# Reading an Antibody Interface on THEM4, One Substitution at a Time

The target is the acyl-coenzyme A thioesterase THEM4 from Paenibacillaceae.

Target sequence: MDGLESMLAKGKDTFWGFLGCEFISGDGTEVKIALDAKEHHLNSMGIVHGGVLTSLMDQTMGMVATAAKNIDNVVTTNLNVHFLAPMKEGRLIVTAIVLHEAGRSLTLEARIHDSEGILGCISTGTFRVVSR

Starting antibody Fv, with heavy chain HC and light chain LC, each numbered sequentially: VH: DVQLQESGPSLVKPSQTLSLTCSVTGDFNPNAIYSWIRKFPGNRLEYMGYVLQEGITYYNPSLKSRISITRDTSKNQYYLDLNSVTTEDTATYYCANLELTYWGQGTLVTVSA VL: DIVLTQSPATLSVTPGNSVSLSCRASQSVDNFLHWYQQKSHESPRLLIKFATTLESGIPSRFSGSGSGTDFTLSINSVETEDFGMYFCQQSYRSLYTFGGGTKLEIK

Here is the predicted structure of the unmutated complex.
């Protein structure tokens, strides 16, 4: 997975590192990451900001898309996010999988569980290989 | 309080389509996701797949050519169709939420000539 | 597919004694390993999540340990209500797989 390894090596100085993400596992079909959500990830109500959750799912989908195409020039073209339950400070587990792959395009799903196993959100997205 | 109930015929002939319904009550989250799981004689469990709100599906690759999972959001019902069944598809069929914390009671389907 | 191998297949025990049930994964599943109980004519019931975390409402005589490839469910002072089937399940990959089960029965 040269593309995914390259992406992770660069990630410390990108949004990945700013969020504080941790890589757990991945290949061309599925990627799993974690975030230990802290006070600065929360909204004014004291739950994890919806934008943080959205960013985690987009990041993880981009990672599995990169691994599936073995190329690092894939971009998000659409995200659809459903928030199912409030998510609290603490460890979040994010999983993304490839649902369909056709030509330059991928259809993906991502989800976030907390450490108690509660499904907090789920999303679908489309990603596309672009010209350099 | 989420309750799940499987329904459908208990006997199906080989080569036909096994069709089951999962009815969900007590869940007020329209974005919740439900799966199908089956338990064979001899206590083997197999995860079958799920359908997302948008109709996008995830299937166990071993079933991919034969399985269809669909939903009717207005009825909060989820449907399993398994085509071209054989006696090896005899099992108790369960629906469950994606986290596998709520399960229906299960329905035994026997595939027999 | 990640294969989960449970042992023993059957375990006979006198109530009041303690037992341990084994689940071994064909590759690391980190702590994404869960334990279920299933009694005759009932649905599976979650006991332990993420290898070691007791599900709400489950008696404290149940405990889980292990990570990676080797996992154990322990039942201290088995009660008559504990007899039945026990399954492990992994969620490390989105294709969930289950162990073959251990039957806990009265000796």
């Amino acid at each position: 997975m040269d593309g995914l390894e390259s992406m992770l090596a660069k990630g410390k100085d990108t949004f990945w590192g700013f969020l504080g993400c941790e890589f757990i596992s991945g290949d061309g079909t599925e990627v799993k990451i974690a975030l230990d959500a802290k006070e600065h990830h929360l909204n004014s109500m004291g739950i994890v900001h919806g934008g943080v959750l959205t960013s985690l799912m987009d990041q993880t989908m981009g990672m599995v898309a990169t691994a599936a195409k073995n190329i690092d020039n894939v971009v998000t073209t659409n995200l659809n996010v459903h928030f199912l339950a409030p998510m609290k400070e603490g460890r979040l587990i994010v999983t993304a999988i490839v649902l369909h792959e056709a030509g330059r395009s991928l259809t993906l799903e991502a989800r976030i569980h907390d450490s108690e196993g509660i499904l907090g959100c789920i999303s679908t997205g489309t990603f596309r290989v672009v010209s350099r | 309080d989420v309750q799940l109930q499987e329904s459908g015929p208990s006997l199906v002939k080989p080569s036909q389509t096994l069709s089951l319904t999962c009815s969900v009550t007590g869940d007020f989250n329209p974005n919740a996701i439900y799966s199908w799981i089956r338990k064979f004689p001899g206590n083997r469990l197999e995860y079958m797949g799920y359908v997302l709100q948008e109709g996008i599906t995830y299937y166990n690759p071993s079933l991919k050519s034969r399985i269809s999972i669909t939903r009717d959001t207005s009825k909060n019902q989820y449907y399993l169709d398994l085509n071209s069944v054989t006696t090896e598809d005899t099992a108790t069929y369960y629906c469950a939420n994606l986290e596998l914390t709520y399960w229906g009671q299960g329905t035994l389907v026997t595939v027999s000539a | 597919d990640i294969v989960l191998t449970q042992s023993p297949a059957t375990l006979s025990v006198t109530p009041g004694n303690s037992v341990s049930l084994s689940c071994r994964a064909s590759q690391s599943v980190d702590n994404f390993l869960h334990w279920y109980q299933q009694k005759s004519h009932e649905s599976p019931r979650l006991l332990i999540k993420f290898a070691t975390t007791l599900e709400s409402g489950i008696p404290s005589r149940f405990s889980g340990s292990g990570s990676g490839t080797d996992f154990t469910l322990s039942i201290n002072s088995v009660e008559t209500e504990d007899f039945g089937m026990y399954f492990c399940q992994q969620s490390y990959r989105s294709l969930y797989t289950f162990g073959g089960g251990t039957k806990l029965e009265i000796k």

Every structure and every binding effect described here is a computational prediction; none has been measured in a laboratory.

## The heavy chain's second loop, CDR-H2

Problem: The starting design is the first running best. HC Tyr50 sits in CDR-H2. Take Tyr50 to Trp, which keeps an aromatic ring but makes it larger and removes the hydroxyl. Does the interface accept the exchange?

Solution: The variant ranks far worse than the running best, so Tyr50 stays. In the starting design, HC Tyr50 hydrogen-bonds to target Glu109 and Arg111 and also packs against Glu109. For the Trp variant, the modelling settles on no dependable placement, so there are no new contacts to read. A likely reason is that the bulkier Trp cannot replace what the tyrosine hydroxyl offers these two charged residues.

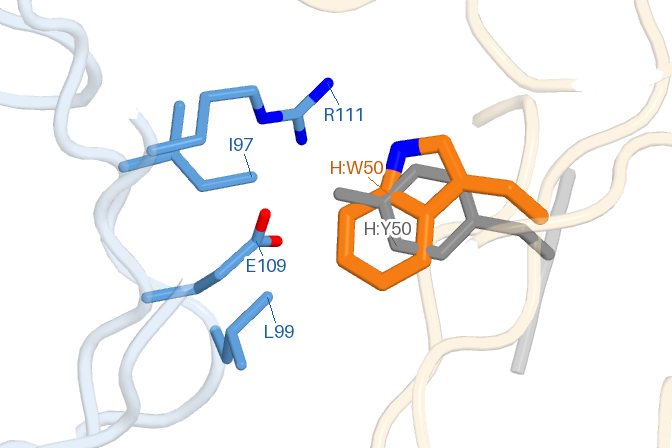
Close-up of HC Tyr50 to Trp, laid onto the earlier design's pose, with the old side chain in gray, the new one in orange and target residues Ile97, Leu99, Glu109 and Arg111 in blue. Dashes in these pictures mark polar contacts in a single prediction; the text follows the consensus of the predictions, so the two can differ.

Problem: Two substitutions now arrive together in the same loop: HC Glu54 to Met and HC Tyr58 to Glu. One removes a negative charge and the other introduces one. Does moving the charge along the loop help?

Solution: This pair is predicted to be strongly deleterious, and neither substitution is kept. Before the change, HC Glu54 hydrogen-bonds to target Asn80 and His82, while HC Tyr58 packs on target Ile97 and Leu99. The variant has no trustworthy modelled pose. Both changes look mismatched, since Met gives up the polar partnership and Glu puts a charge beside greasy residues, but the pair cannot show which one matters more.

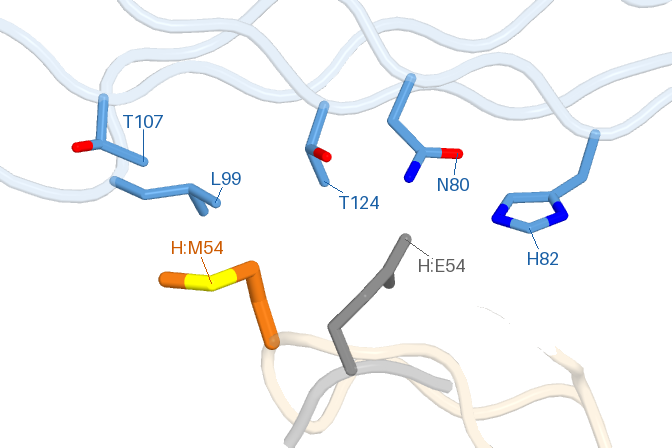
Close-up of HC Glu54 to Met, with target residues His82, Asn80, Leu99, Thr107 and Thr124.

## The light chain's third loop, CDR-L3

Problem: Turn to the light chain, where Tyr92 sits in CDR-L3. Take LC Tyr92 to Ile, trading a large aromatic ring for a compact, branched, greasy side chain. Is the smaller residue enough?

Solution: It is a better predicted binder, and LC Ile92 is carried forward. The old Tyr92 packs on target Ser25; the new Ile92 packs on both Ser25 and Lys32. There are costs elsewhere: HC Asn31 loses its hydrogen bond to and packing on target His82, and HC Leu52 no longer packs on Ile122. Perhaps the compact side chain simply fits this patch more closely than the ring did.

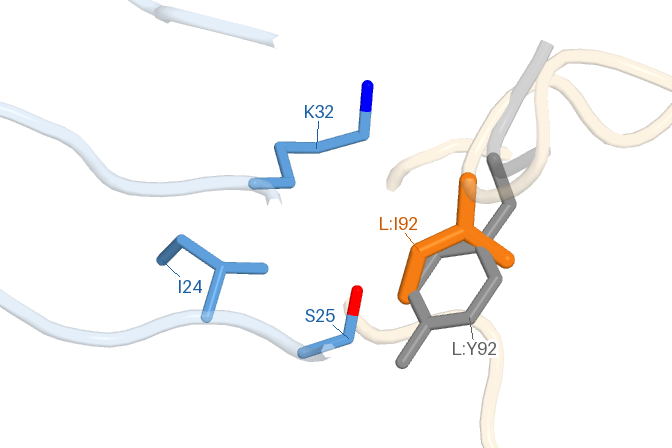
Close-up of LC Tyr92 to Ile, with target residues Ile24, Ser25 and Lys32.

Problem: Next door in CDR-L3, two substitutions are made at once: LC Ser91 to Asp and LC Arg93 to Met. The loop gains a negative charge and loses a positive one. What does the target make of that?

Solution: A large predicted loss follows, and the running best keeps Ser91 and Arg93. In that design, LC Ser91 has only marginal contact with target Lys32, whereas LC Arg93 forms salt bridges with target Asp27 and Glu30, hydrogen-bonds to Thr29 and packs on Glu30. The variant's pose is too uncertain to interpret. Shifting the loop's charge toward negative probably suits the acidic pair Asp27 and Glu30 badly, though the two substitutions are not separated.

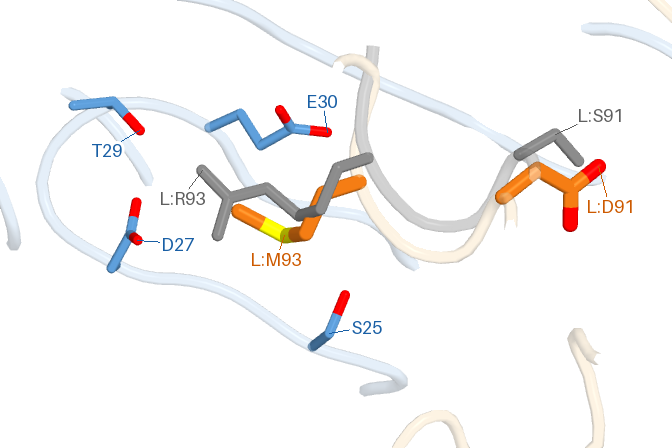
Close-up of LC Arg93 to Met and LC Ser91 to Asp, with target residues Ser25, Asp27, Thr29 and Glu30.

Problem: One position further along, take LC Ser94 to Thr. The hydroxyl stays and a methyl group is added. Can so small a change register?

Solution: The variant ranks better, and LC Thr94 joins LC Ile92 in the running best. Ser94 already makes a hydrogen bond to target Glu30 through its backbone, plus hydrogen bonds to Glu30 and Arg111. Thr94 keeps all of these and adds packing on target Ile97. The extra methyl plausibly supplies that greasy contact without costing the polar ones.

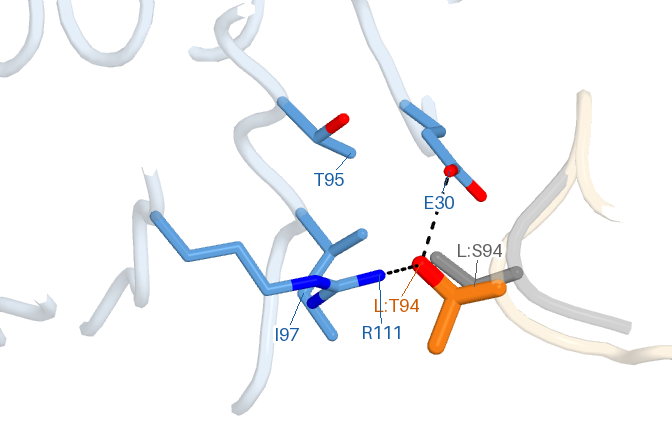
Close-up of LC Ser94 to Thr, with target residues Glu30, Thr95, Ile97 and Arg111.

## The heavy chain's first and second loops

Problem: Back on the heavy chain, HC Asn31 to Met in CDR-H1 is combined with HC Tyr58 to Val in CDR-H2. Both new residues are greasy. Does more greasy character pay here?

Solution: The pair is a poorer predicted binder and is set aside. At the two sites the contacts look unchanged: residue 31 still packs on target His82 and Leu84, and residue 58 still packs on Ile97. The visible losses lie elsewhere, where HC Tyr50 stops packing on target Glu109 and LC Thr94 loses its hydrogen bond to Arg111. Nothing in this variant says which substitution is responsible.

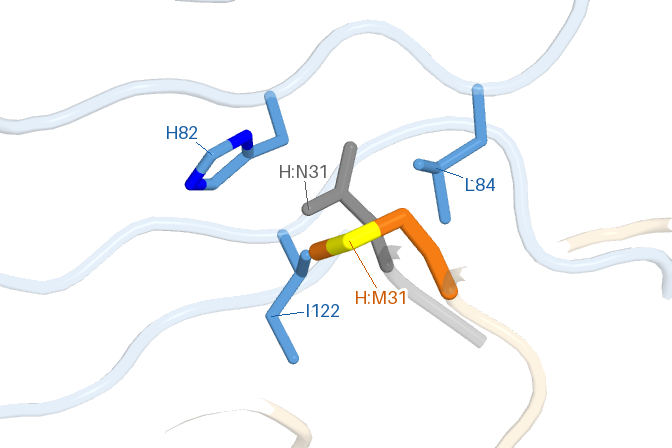
Close-up of HC Asn31 to Met, with target residues His82, Leu84 and Ile122.

Problem: So test one half alone. With HC Asn31 left in place, take HC Tyr58 to Val. Is the trouble still there?

Solution: It is: the single substitution is predicted to bind worse than the running best, so Tyr58 remains. Val58 keeps the packing on target Ile97, yet the same two contacts vanish, HC Tyr50 on Glu109 and LC Thr94 to Arg111. Val is much smaller than Tyr, and the missing bulk may leave the neighborhood less well supported. This variant shows that the Val58 change is enough to do harm by itself; the effect of Met31 remains unknown.

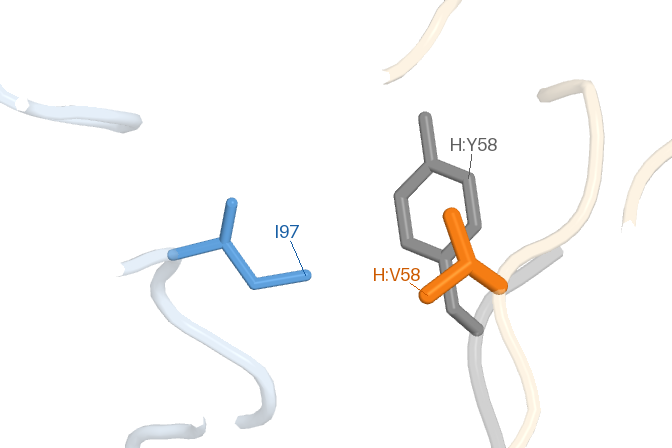
Close-up of HC Tyr58 to Val, with target residue Ile97.

Problem: HC Glu54 was changed earlier only as part of a pair. Now it changes alone, Glu54 to Tyr, exchanging a negative charge for an aromatic ring. Can packing stand in for polar contacts?

Solution: Not according to the prediction, which ranks the variant worse; Glu54 stays. The old side chain hydrogen-bonds to target Asn80 and His82. Tyr54 packs on His82 and Ile122 instead, and elsewhere HC Glu99 loses its packing on target His113. The new greasy contact seems not to make up for the lost polar ones.

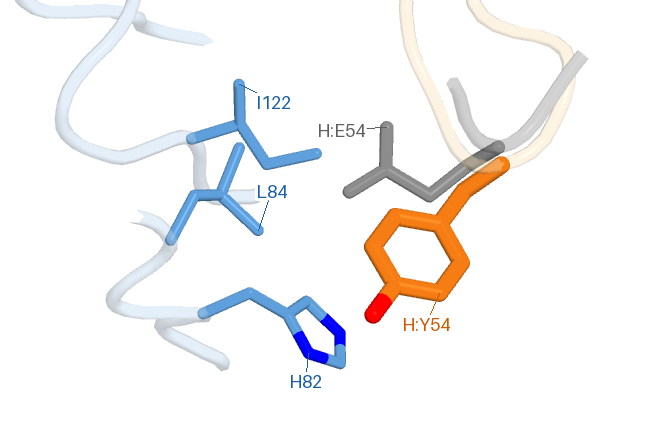
Close-up of HC Glu54 to Tyr, with the old binder laid onto the new pose and target residues His82, Leu84 and Ile122.

## CDR-L3 again, at position 92

Problem: LC Ile92 is part of the running best. Take it to Val, equally greasy and branched but one carbon shorter. Does that carbon matter?

Solution: Apparently so, since Val92 is predicted to be deleterious, and Ile92 is retained. Ile92 packs on target Ser25 and Lys32, while Val92 keeps only Lys32. The shorter side chain probably falls short of Ser25.

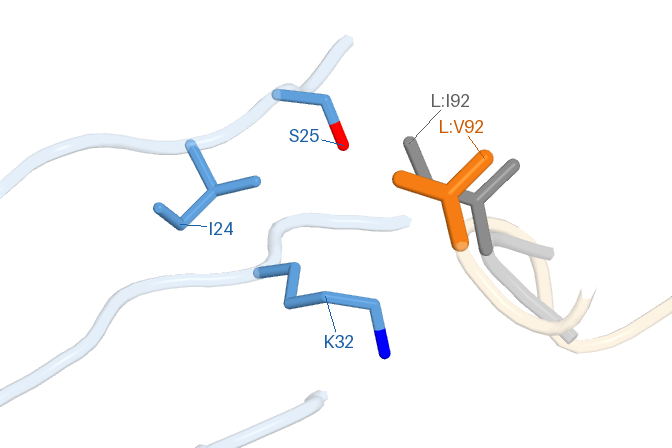
Close-up of LC Ile92 to Val, with target residues Ile24, Ser25 and Lys32.

## CDR-H1 and CDR-H2 together

Problem: Two heavy-chain substitutions come as a pair: HC Asn31 to Tyr in CDR-H1 and HC Leu52 to Gln in CDR-H2. One adds an aromatic ring, and the other turns a greasy residue polar. What is the net effect?

Solution: The pair brings a predicted gain, and both Tyr31 and Gln52 are carried forward. Asn31 packs on target His82 and Leu84; Tyr31 keeps both and reaches Ile122. Leu52 packs on target Glu109, whereas Gln52 hydrogen-bonds to it. Other contacts shift: HC Tyr50 now packs on Arg111 rather than Glu109, HC Ile56 leaves Thr124, and HC Tyr58 leaves Ile97. A wider aromatic surface and a polar partner for an acid both make sense here, but the credit cannot be divided between them.

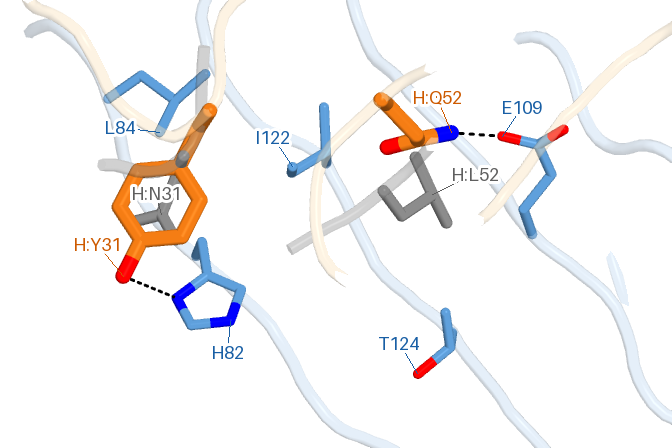
Close-up of HC Asn31 to Tyr and HC Leu52 to Gln, with target residues His82, Leu84, Glu109, Ile122 and Thr124.

Problem: HC Ile56, also in CDR-H2, goes to Leu, a greasy side chain of the same size but a different shape. Does the shape count?

Solution: Hardly, as the substitution is predicted to be neutral, and the running best keeps Ile56. Either residue packs on target Leu99. Around it, contacts trade places: HC Tyr50 packs on Glu109 instead of Arg111, HC Gln53 gains packing on Ile122, HC Glu54 regains a hydrogen bond to Asn80, and HC Gln52 loses its hydrogen bond to Glu109. Equal size and greasiness would explain the even result.

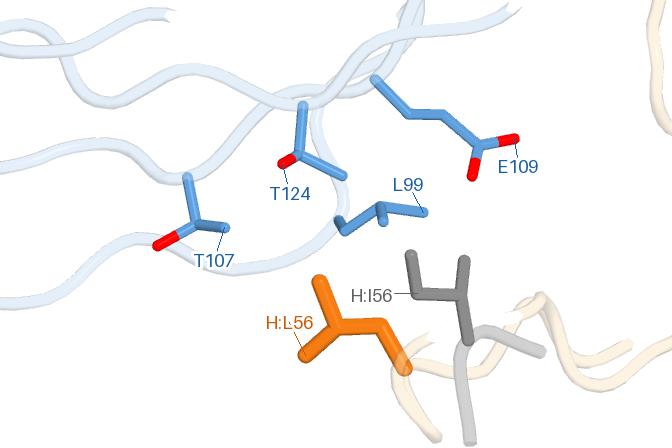
Close-up of HC Ile56 to Leu, with target residues Leu99, Thr107, Glu109 and Thr124.

Problem: HC Tyr31 now goes to His, a smaller and more polar ring. Does this spot in CDR-H1 need tyrosine in particular?

Solution: The variant ranks about level with the running best, so Tyr31 is kept without being shown superior. His31 packs on the same target residues, His82, Leu84 and Ile122. The one listed loss is distant, LC Thr94 packing on Ile97. An aromatic ring of either kind seems to serve.

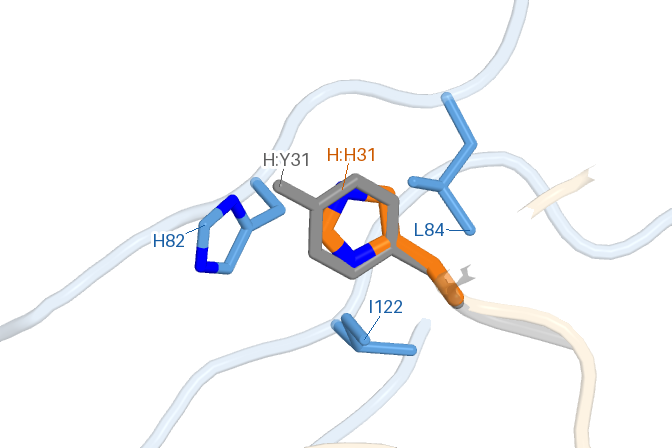
Close-up of HC Tyr31 to His, with target residues His82, Leu84 and Ile122.

## The heavy chain's third loop, CDR-H3

Problem: HC Glu99 sits in CDR-H3. Take it to Ile, swapping a negative charge for a greasy branch. Is the acid needed?

Solution: The prediction is a large loss, and Glu99 stays. In the running best, it hydrogen-bonds to target His113 and packs on it. With Ile99, the model offers no pose firm enough to examine. Ile cannot form that side-chain hydrogen bond, which is the simplest explanation.

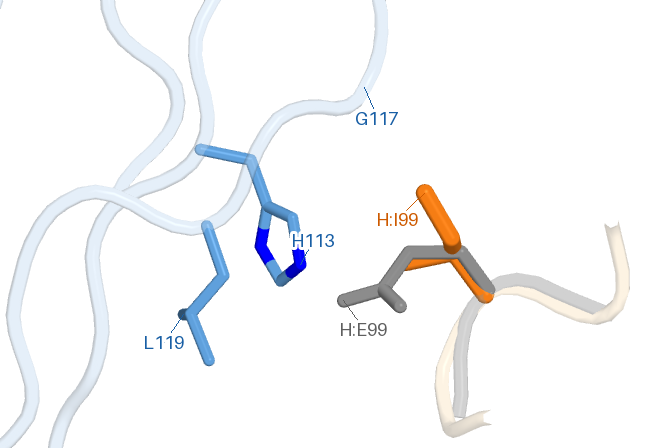
Close-up of HC Glu99 to Ile, laid onto the earlier design's pose, with target residues His113, Gly117 and Leu119.

## CDR-L3 once more, at positions 92 and 94

Problem: LC Ile92 goes to Arg, which is longer and positively charged. Might the extra reach find new partners?

Solution: This is a far poorer predicted binder, and Ile92 is kept. In the running best, Ile92 packs on target Ile24 and Ser25. The Arg variant yields no reliable pose, so any new partners remain unseen. A charged side chain is likely a poor match for the greasy surface of Ile24.

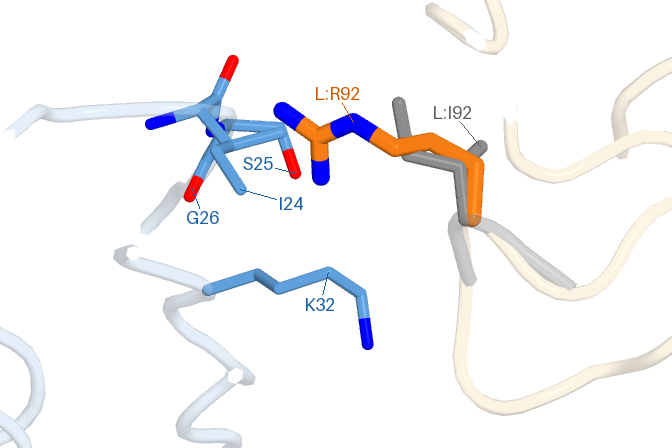
Close-up of LC Ile92 to Arg, laid onto the earlier design's pose, with target residues Ile24, Ser25, Gly26 and Lys32.

Problem: Finally, LC Thr94 goes to Ile. The greasy part grows and the hydroxyl disappears. Which half of threonine matters?

Solution: The variant is predicted to bind worse, so Thr94 stays. Thr94 hydrogen-bonds to target Glu30 through both backbone and side chain, and packs on Ile97. Ile94 keeps the backbone bond and the Ile97 packing and adds packing on Glu30, but the side-chain hydrogen bond is gone. Losing that polar link beside an acid probably outweighs the added greasy surface.

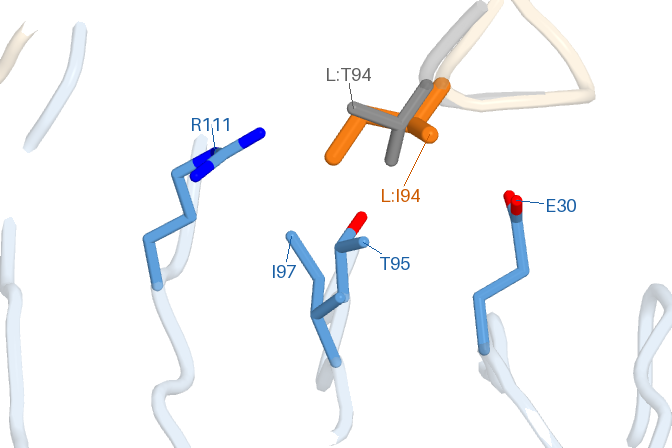
Close-up of LC Thr94 to Ile, with target residues Glu30, Thr95, Ile97 and Arg111.

## The complete design

The overall best carries four substitutions: HC Asn31 to Tyr, HC Leu52 to Gln, LC Tyr92 to Ile and LC Ser94 to Thr. It is predicted to bind far better than the starting design.

Final design: VH: DVQLQESGPSLVKPSQTLSLTCSVTGDFNPYAIYSWIRKFPGNRLEYMGYVQQEGITYYNPSLKSRISITRDTSKNQYYLDLNSVTTEDTATYYCANLELTYWGQGTLVTVSA VL: DIVLTQSPATLSVTPGNSVSLSCRASQSVDNFLHWYQQKSHESPRLLIKFATTLESGIPSRFSGSGSGTDFTLSINSVETEDFGMYFCQQSIRTLYTFGGGTKLEIK

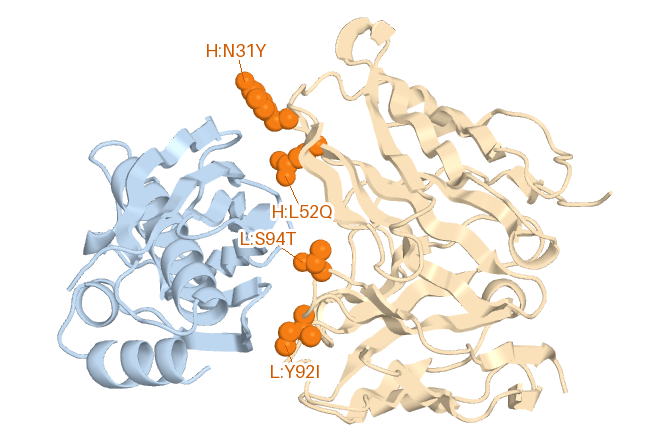
The whole final complex, with the target in pale blue, the binder in pale orange and the side chains that differ from the start as orange spheres.

## What this target wants from a binder

On the heavy chain, the predictions favor Tyr at position 50, facing target Glu109 and Arg111; the larger Trp fares far worse. Position 31 suits an aromatic ring against His82, Leu84 and Ile122, with Tyr and His about equal. Gln52 offers Glu109 a polar partner, although its benefit was seen only together with Tyr31. Position 56 wants a greasy side chain for Leu99, and Ile or Leu will do.

Keep Glu99, which meets His113, and be wary of replacing it with a greasy residue. Keep Glu54 and Tyr58 too, but with some doubt about why: neither has a listed contact in the final complex, yet Tyr at 54 and Val at 58 each rank worse alone.

On the light chain, position 92 favors Ile beside Ile24 and Ser25. Tyr and Val are poorer there, and charged Arg is far worse. Position 94 favors Thr, whose hydroxyl serves Glu30 while its methyl meets Ile97; Ser and Ile each supply only part of that. Arg93 is a sensible residue to keep near acidic Asp27 and Glu30, though it was tested only alongside a change at Ser91.

Some contacts were never tested. LC Lys49 forms a salt bridge with target Glu116, and LC Phe32 and Phe50 and HC Leu98 add packing, so they are reasonable to preserve. LC Asp30 lies close to target Glu22, a pairing of like charges that may be worth relieving. Overall, the predictions favor polar or oppositely charged partners for the target's charged residues, fitted greasy side chains for its greasy ones, and caution about exchanging one kind for the other.